The target was a bacterial protein of the 2'-5' RNA ligase superfamily, and the binder was a 117-residue nanobody.

Target sequence: MAEEFLMLMADFDDESQRIMSGWYEKLHAEGFVGKQTPNLPFHISLACFSLDKESEAVSEMNELAKNFKAVPVHISHIGLFAGGSVLYAAPDMNPADLLELRKSIKTEKYEQYSWTPHATILIDEPVIIQRAMPFFVESFQPFMGKITKLQLCAFWPTREIAMVNLEA

Starting nanobody: QVQLAESGGGLVQPGGSLRLSCSASGGSSYFHSMGWYRQAPGKQRELVASIYILDFVFTNYADSVKGRFTISRDNVEKRVYLEMNNLKPEDTAVYYCNAEDFDDDYWGQGTQVTVSS

Modelled complex:
Amino acid sequence: MAEEFLMLMADFDDESQRIMSGWYEKLHAEGFVGKQTPNLPFHISLACFSLDKESEAVSEMNELAKNFKAVPVHISHIGLFAGGSVLYAAPDMNPADLLELRKSIKTEKYEQYSWTPHATILIDEPVIIQRAMPFFVESFQPFMGKITKLQLCAFWPTREIAMVNLEA
Amino acid sequence: QVQLAESGGGLVQPGGSLRLSCSASGGSSYFHSMGWYRQAPGKQRELVASIYILDFVFTNYADSVKGRFTISRDNVEKRVYLEMNNLKPEDTAVYYCNAEDFDDDYWGQGTQVTVSS
Repeated sequence: MAEEFLMLMADFDDESQRIMSGWYEKLHAEGFVGKQTPNLPFHISLACFSLDKESEAVSEMNELAKNFKAVPVHISHIGLFAGGSVLYAAPDMNPADLLELRKSIKTEKYEQYSWTPHATILIDEPVIIQRAMPFFVESFQPFMGKITKLQLCAFWPTREIAMVNLEA
Repeated sequence: QVQLAESGGGLVQPGGSLRLSCSASGGSSYFHSMGWYRQAPGKQRELVASIYILDFVFTNYADSVKGRFTISRDNVEKRVYLEMNNLKPEDTAVYYCNAEDFDDDYWGQGTQVTVSS
């Protein structure tokens, strides 16, 4: 397939990655592999752009990194989207610092619906997600996460375009 | 096996409205996108509208239809809709439903939309 869009991601720090990886590894040990895009860190998607915005989005990432420090994000609940194919962990309903980072994005976004911040753990057929859910429920614990990197990729196939660190 | 079925096409006067529907059957519900393409006689198939539907939802429209067409989805029924308002003769085409997962593209058979007096 040809690339279809760009995605700006807010990537979690190493401690958060270890916690979320622990949740996934328990699912994997029970036979749940999923169809989520491989080789990405756990993240919250901030915005999607058309492919022709690539240079603008890269420049904006650098400006955001000058204006924002690492963003604390309390991961407080789990859920799934309608259709039942995406199992996720999510921040508080009003994650003020994350919302401010999102609002600061000036590059024209693809956006027709409300942004729902979440960190995807598993994508699969709904019947498989239904079977996986009890295992995730057992292993999930709320924690204070931290966003420490912004990353821009094109999808699909995945192309890593740029990444920048946010200062502590 | 995934099969896509379109409905809602037909003949309409300029300025009129139509609503296209596409339903997916055959087991997959992890499409990352669904959408509509169209092809007029002697022209290449072009994107009309698409909606991305996995871990976040956004829509994309061809410039020629922005403000007149709206794509939406029904999560319960695995269905996508195209609401077409203020139709113009240049919107005359066969409209095809498209769905994509990580492995494959799927296409419907097409439904004719004709805009004429």

The site combined target strand residues, including Glu4, Phe5, Met7, Cys48 and Val86, with loops bearing Lys35, Tyr110, Tyr113, Glu125 and Trp156. Numbering ran sequentially along each chain, without an antibody scheme. All structures and binding changes were computed, and none was measured experimentally. Each mutant was built from and compared with the current lead, initially the starting nanobody.

The CDR1 mutation p.His32Pro was predicted to improve binding and was carried forward. His32 had touched target Trp156, whereas proline had no steady partner. Binder Tyr52 reached Trp156 instead, but lost its hydrogen bond to target Glu4. These exchanges did not clearly explain the gain; proline may have stiffened the loop.

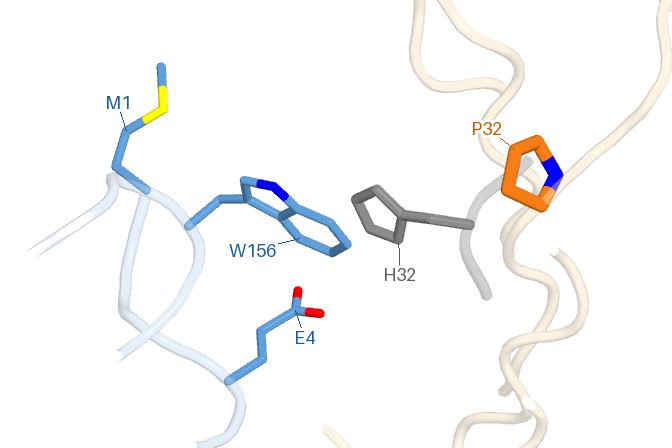
The p.His32Pro mutation near target Met1, Glu4 and Trp156, with the old side chain gray, the new one orange and target residues blue. Each close-up shows one of several predicted models, with close polar atoms joined by dashes; some don't hold up in repeat predictions, and the text doesn't count them.

Together, p.Asp55Asn, p.Phe56Tyr and p.Val57Thr in CDR2 and p.Phe102His in CDR3 were predicted to destabilize the complex greatly. The original residues had contacted target Val86, Met7, Tyr113 and the Lys35 region, respectively. The mutant could not be placed reliably, and no single mutation could be blamed.

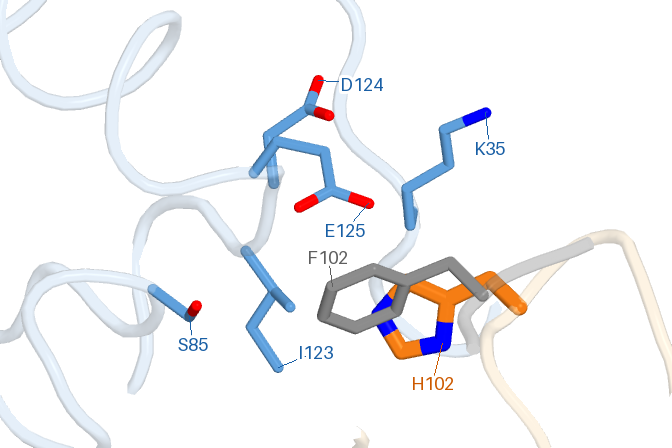
The p.Phe102His mutation, overlaid on the earlier pose, near target Lys35, Ile123 and Glu125.

Combining p.Tyr30Arg, p.Tyr52His, p.Ile53Tyr and p.Phe102Asp, across all three CDRs, severely impaired predicted binding. No dependable pose emerged. Losing the rings that had met target Pro126, Trp156 and Ile123 may have contributed.

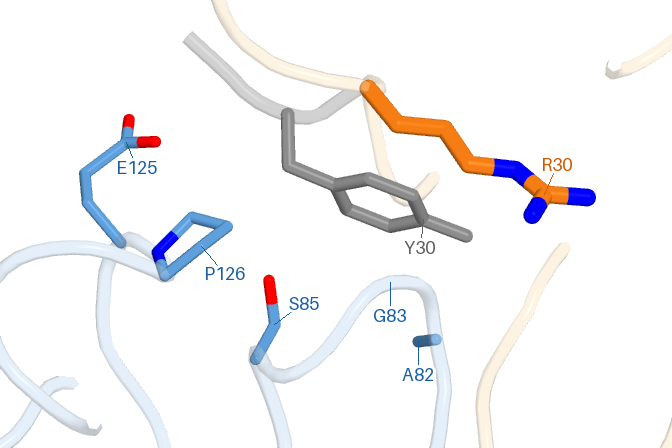
The p.Tyr30Arg mutation, overlaid on the earlier pose, near target Ala82, Glu125 and Pro126.

In CDR2, p.Asp55Tyr was predicted to destabilize the complex markedly. Aspartate had rested against target Val86, while tyrosine met Ile123. Binder Asn60 left target Tyr110, and binder Glu100 approached target Glu4, a possibly repulsive pairing.

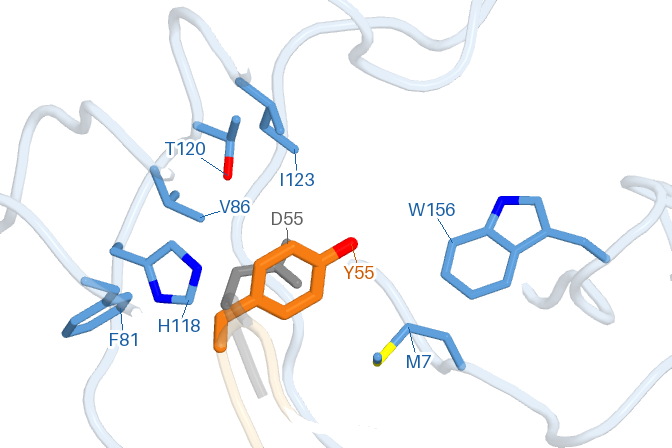
The p.Asp55Tyr mutation near target Val86, His118 and Ile123.

At the same position, p.Asp55Trp was predicted to impair binding greatly. The indole contacted target Phe81 and His118 in place of Val86, but binder Tyr30 and Asn60 lost contacts, and Glu100 again neared target Glu4. Those side effects may have outweighed the aromatic packing.

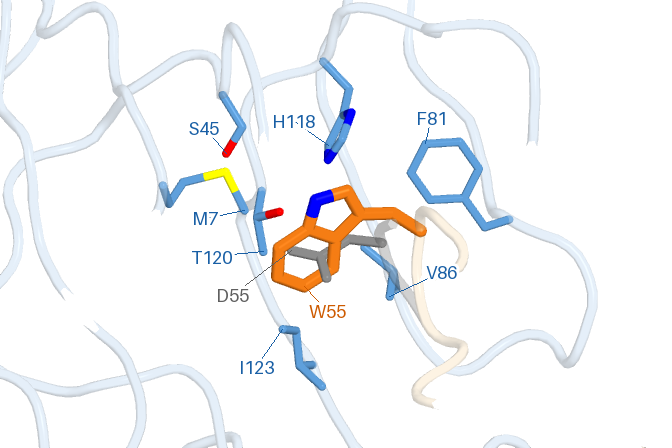
The p.Asp55Trp mutation near target Phe81, Val86 and His118.

The CDR2 mutation p.Val57Asp strongly destabilized the modelled complex. Valine had lain against target Tyr113; aspartate touched both Tyr113 and Gln112, and the nanobody shifted. A carboxylate probably suited this aromatic surface poorly.

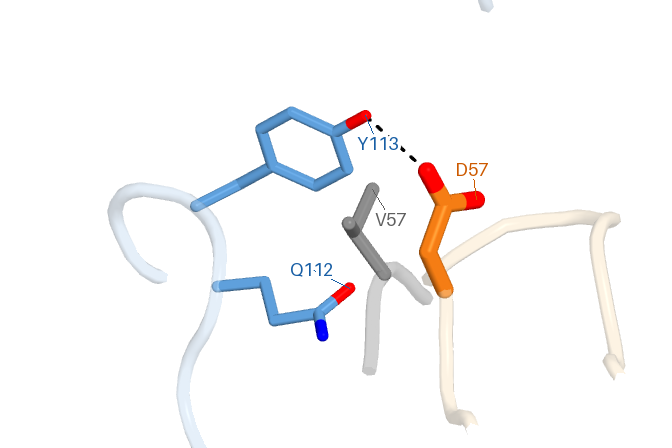
The p.Val57Asp mutation beside target Gln112 and Tyr113.

A mutant carrying p.Tyr30Trp, p.Asp55Pro, p.Phe58Leu and p.Asp103Glu was predicted to impair binding severely. Among the residues replaced, Phe58 in CDR2 had bridged target Phe5, Cys48 and Tyr110, and Asp103 in CDR3 had formed a salt bridge with target Lys35. The docking was too uncertain to show which change mattered.

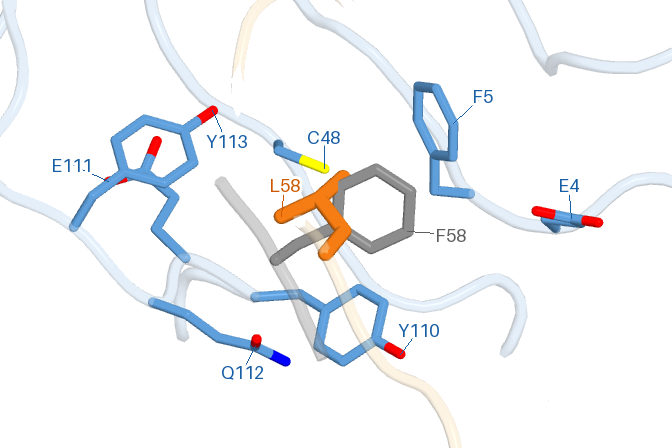
The p.Phe58Leu mutation near target Phe5, Cys48 and Tyr110.

Introducing p.Tyr52Glu into CDR2 was predicted to destabilize the complex greatly. Tyrosine had leaned on target Trp156, and the mutant found no credible placement. Exchanging a ring for a negative charge near target Glu4 plausibly cost packing and added repulsion.

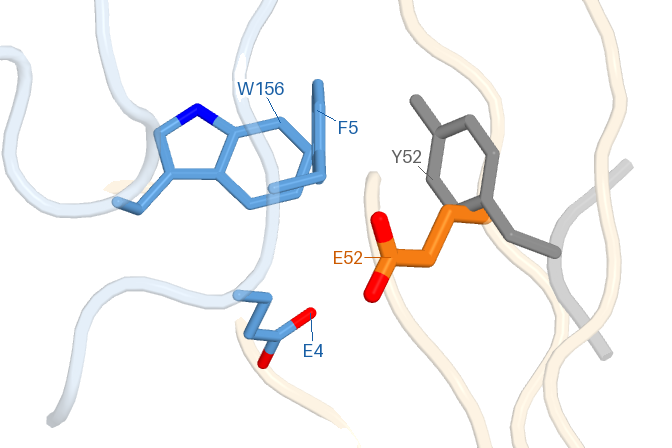
The p.Tyr52Glu mutation near target Glu4, Phe5 and Trp156.

The combination of p.Tyr52Phe and p.Asp55Trp in CDR2 with p.Glu100Arg and p.Asp105Glu in CDR3 was predicted to stabilize the complex, and became the current lead. In a shifted pose, Phe52 added target Phe5 to its Trp156 contact, and Trp55 again met Phe81 and His118. Positions 100 and 105, previously without steady partners, reached target Met1, and Arg100 also formed a salt bridge with Glu4 and a hydrogen bond to the Ala2 backbone. Since p.Asp55Trp alone had been unfavorable, its companions mattered. Relieving repulsion at Glu4 was a plausible reason, though no mutant isolated it.

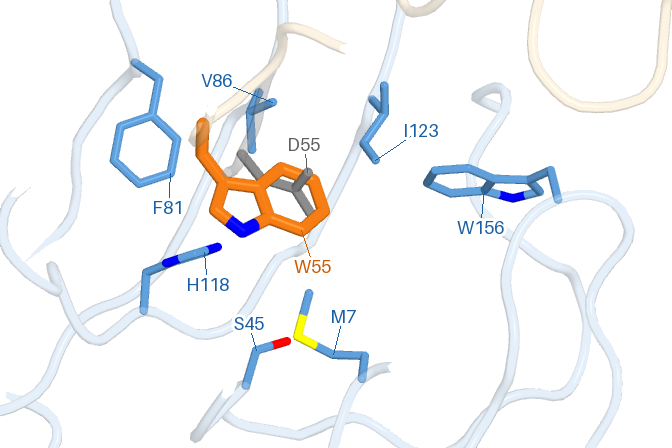
The p.Asp55Trp mutation near target Phe81, His118 and Trp156.

Next, p.Ser50Lys in CDR2 was predicted to impair binding. Serine had only grazed target Glu4, whereas lysine formed a salt bridge with it. However, binder Phe58 lost target Phe49 and Ser50, and binder Thr59 lost its hydrogen bond to Tyr110, suggesting that the longer side chain displaced its neighbors.

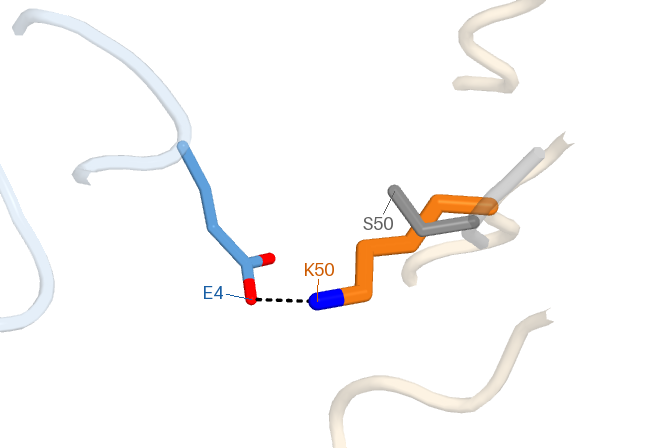
The p.Ser50Lys mutation beside target Glu4.

With p.Phe56Ile in CDR2, the complex was predicted to be less stable. Isoleucine retained target Phe5 and Cys48 but lost Met7, which binder Trp55 picked up. The smaller, branched side chain probably filled this hydrophobic patch less well.

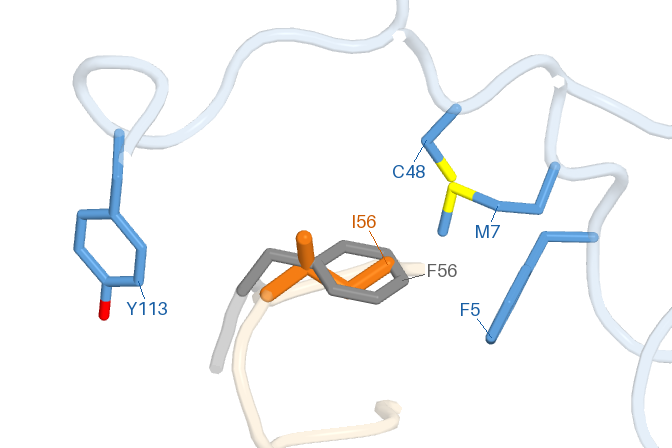
The p.Phe56Ile mutation near target Phe5, Met7 and Cys48.

Jointly, p.Ser29Tyr and p.Ser33Asn in CDR1, p.Val57His in CDR2 and p.Phe102Ile in CDR3 impaired predicted binding. Tyr29 lay more fully against target Glu125, Asn33 kept the hydrogen bond to Glu4, and His57 added one to Gln112. Ile102 stayed on Trp156 but traded Lys35 and Ile123 for Thr37 and Pro38. The individual effects could not be separated.

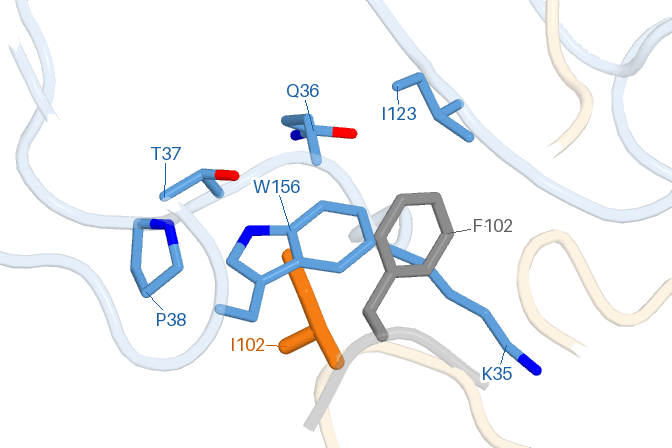
The p.Phe102Ile mutation near target Lys35, Thr37, Pro38, Ile123 and Trp156.

In CDR1, p.Ser33Arg was predicted to destabilize the complex. A salt bridge replaced serine's hydrogen bond to target Glu4, while binder Asn60 lost the Glu4 backbone and Phe58 lost target Phe49. Arginine's bulk may have cost more than its charge returned.

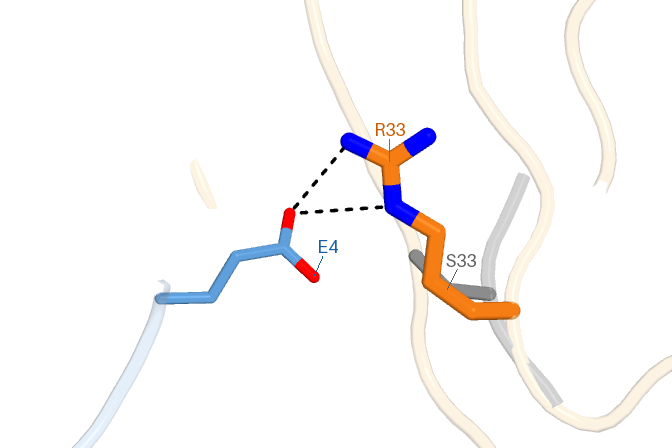
The p.Ser33Arg mutation beside target Glu4.

The CDR1 mutation p.Tyr30Ser was predicted to improve binding and was adopted into the current lead. Tyrosine had by then only brushed target Lys35, Ser85 and Glu125. Serine hydrogen-bonded to Glu125 through both backbone and side chain. This closer polar fit apparently outweighed the loss of binder Ser28's bond to Glu125 and the approach of binder Asp101 to that same acid.

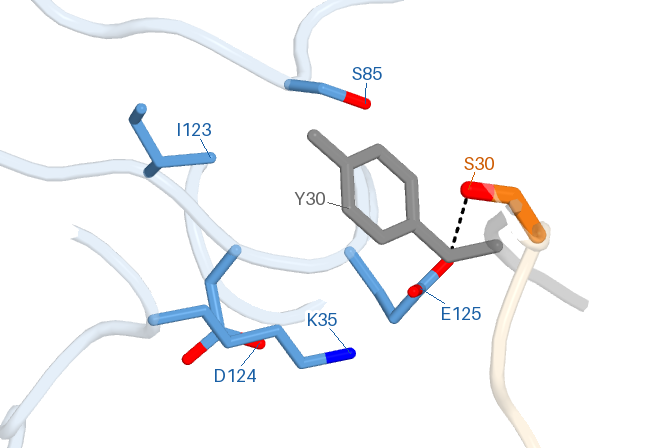
The p.Tyr30Ser mutation near target Lys35, Ser85 and Glu125.

Predicted binding was impaired by p.Phe58His in CDR2. Histidine kept target Phe5, Cys48 and Tyr110 and hydrogen-bonded to the Glu4 backbone, but lost Phe49 and Ser50. The broader nonpolar ring of phenylalanine seemed to suit this surface better.

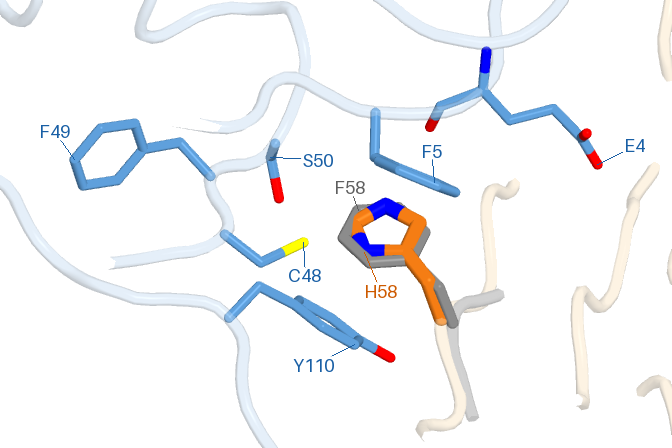
The p.Phe58His mutation near target Glu4, Phe5, Cys48, Phe49 and Tyr110.

Also in CDR2, p.Phe56Tyr was predicted to destabilize the complex greatly. Tyrosine retained target Met7 and Cys48 but lost Phe5 and Tyr113. The patch probably could not accommodate the hydroxyl without moving the ring.

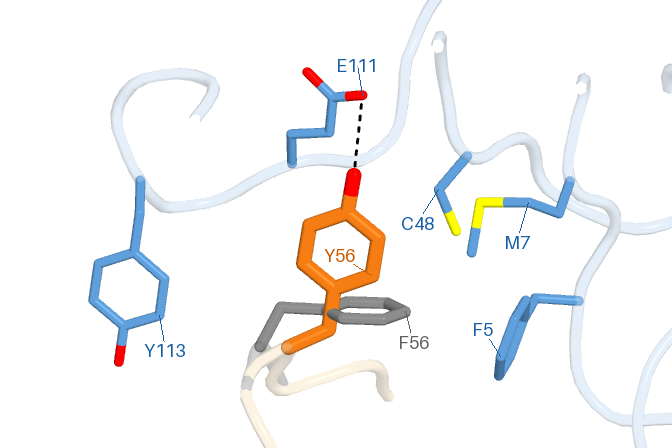
The p.Phe56Tyr mutation near target Phe5, Met7, Cys48 and Tyr113.

Applied to the current lead, p.Ser50Lys in CDR2 was predicted to impair binding severely. Lysine again turned a glancing contact with target Glu4 into a salt bridge, and binder Phe58 again lost target Phe49 and Ser50. Binder Arg100 also moved from target Met1 to Trp156, consistent with crowding.

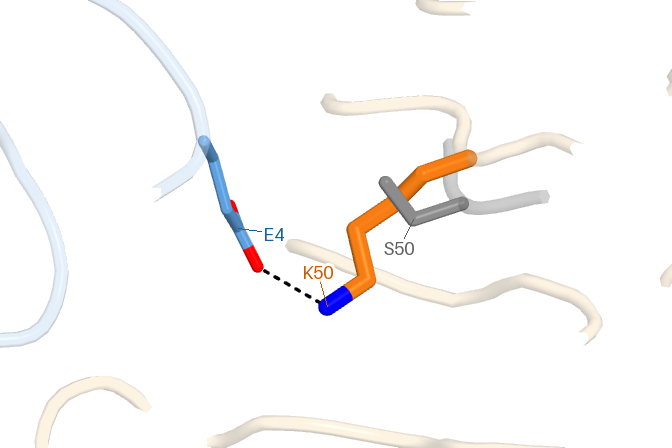
The p.Ser50Lys mutation next to target Glu4.

The best design carried p.Tyr30Ser, p.His32Pro, p.Tyr52Phe, p.Asp55Trp, p.Glu100Arg and p.Asp105Glu. It was predicted to bind far better than the starting nanobody, with a confidently modelled interface.

Final nanobody: QVQLAESGGGLVQPGGSLRLSCSASGGSSSFPSMGWYRQAPGKQRELVASIFILWFVFTNYADSVKGRFTISRDNVEKRVYLEMNNLKPEDTAVYYCNARDFDDEYWGQGTQVTVSS

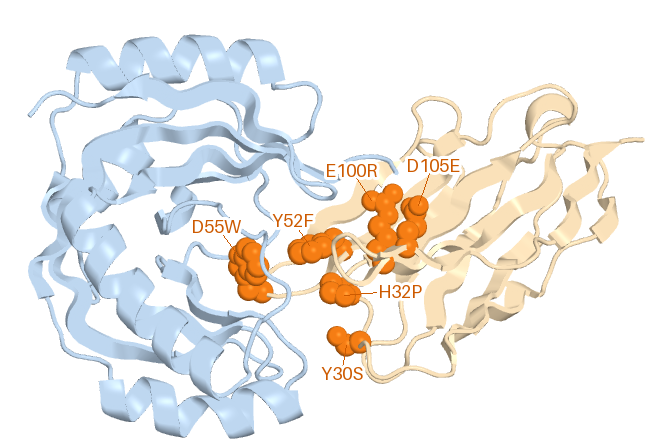
The final complex, with the target pale blue, the binder pale orange and side chains differing from the start as orange spheres.

Overall, the predictions favored an aromatic CDR2 core: binder Phe56 against target Phe5, Met7, Cys48 and Tyr113, Phe58 spanning Phe5, Phe49 and Tyr110, and Phe52 against Phe5 and Trp156. Binder Trp55 covered target Phe81, Val86 and His118, but was favored only alongside Phe52, Arg100 and Glu105, the last two reaching the target's N-terminus. In CDR3, Phe102 met target Lys35, Ile123 and Trp156. At the acidic edges, the predictions favored small hydrogen-bonding residues, with binder Ser30 at target Glu125 and Ser33 at Glu4, together with proline at binder position 32. They disfavored acids at binder positions 52 and 57, smaller or more polar replacements for Phe56 and Phe58, and long cations at 33 and 50, whose salt bridges to target Glu4 came with losses of neighboring contacts.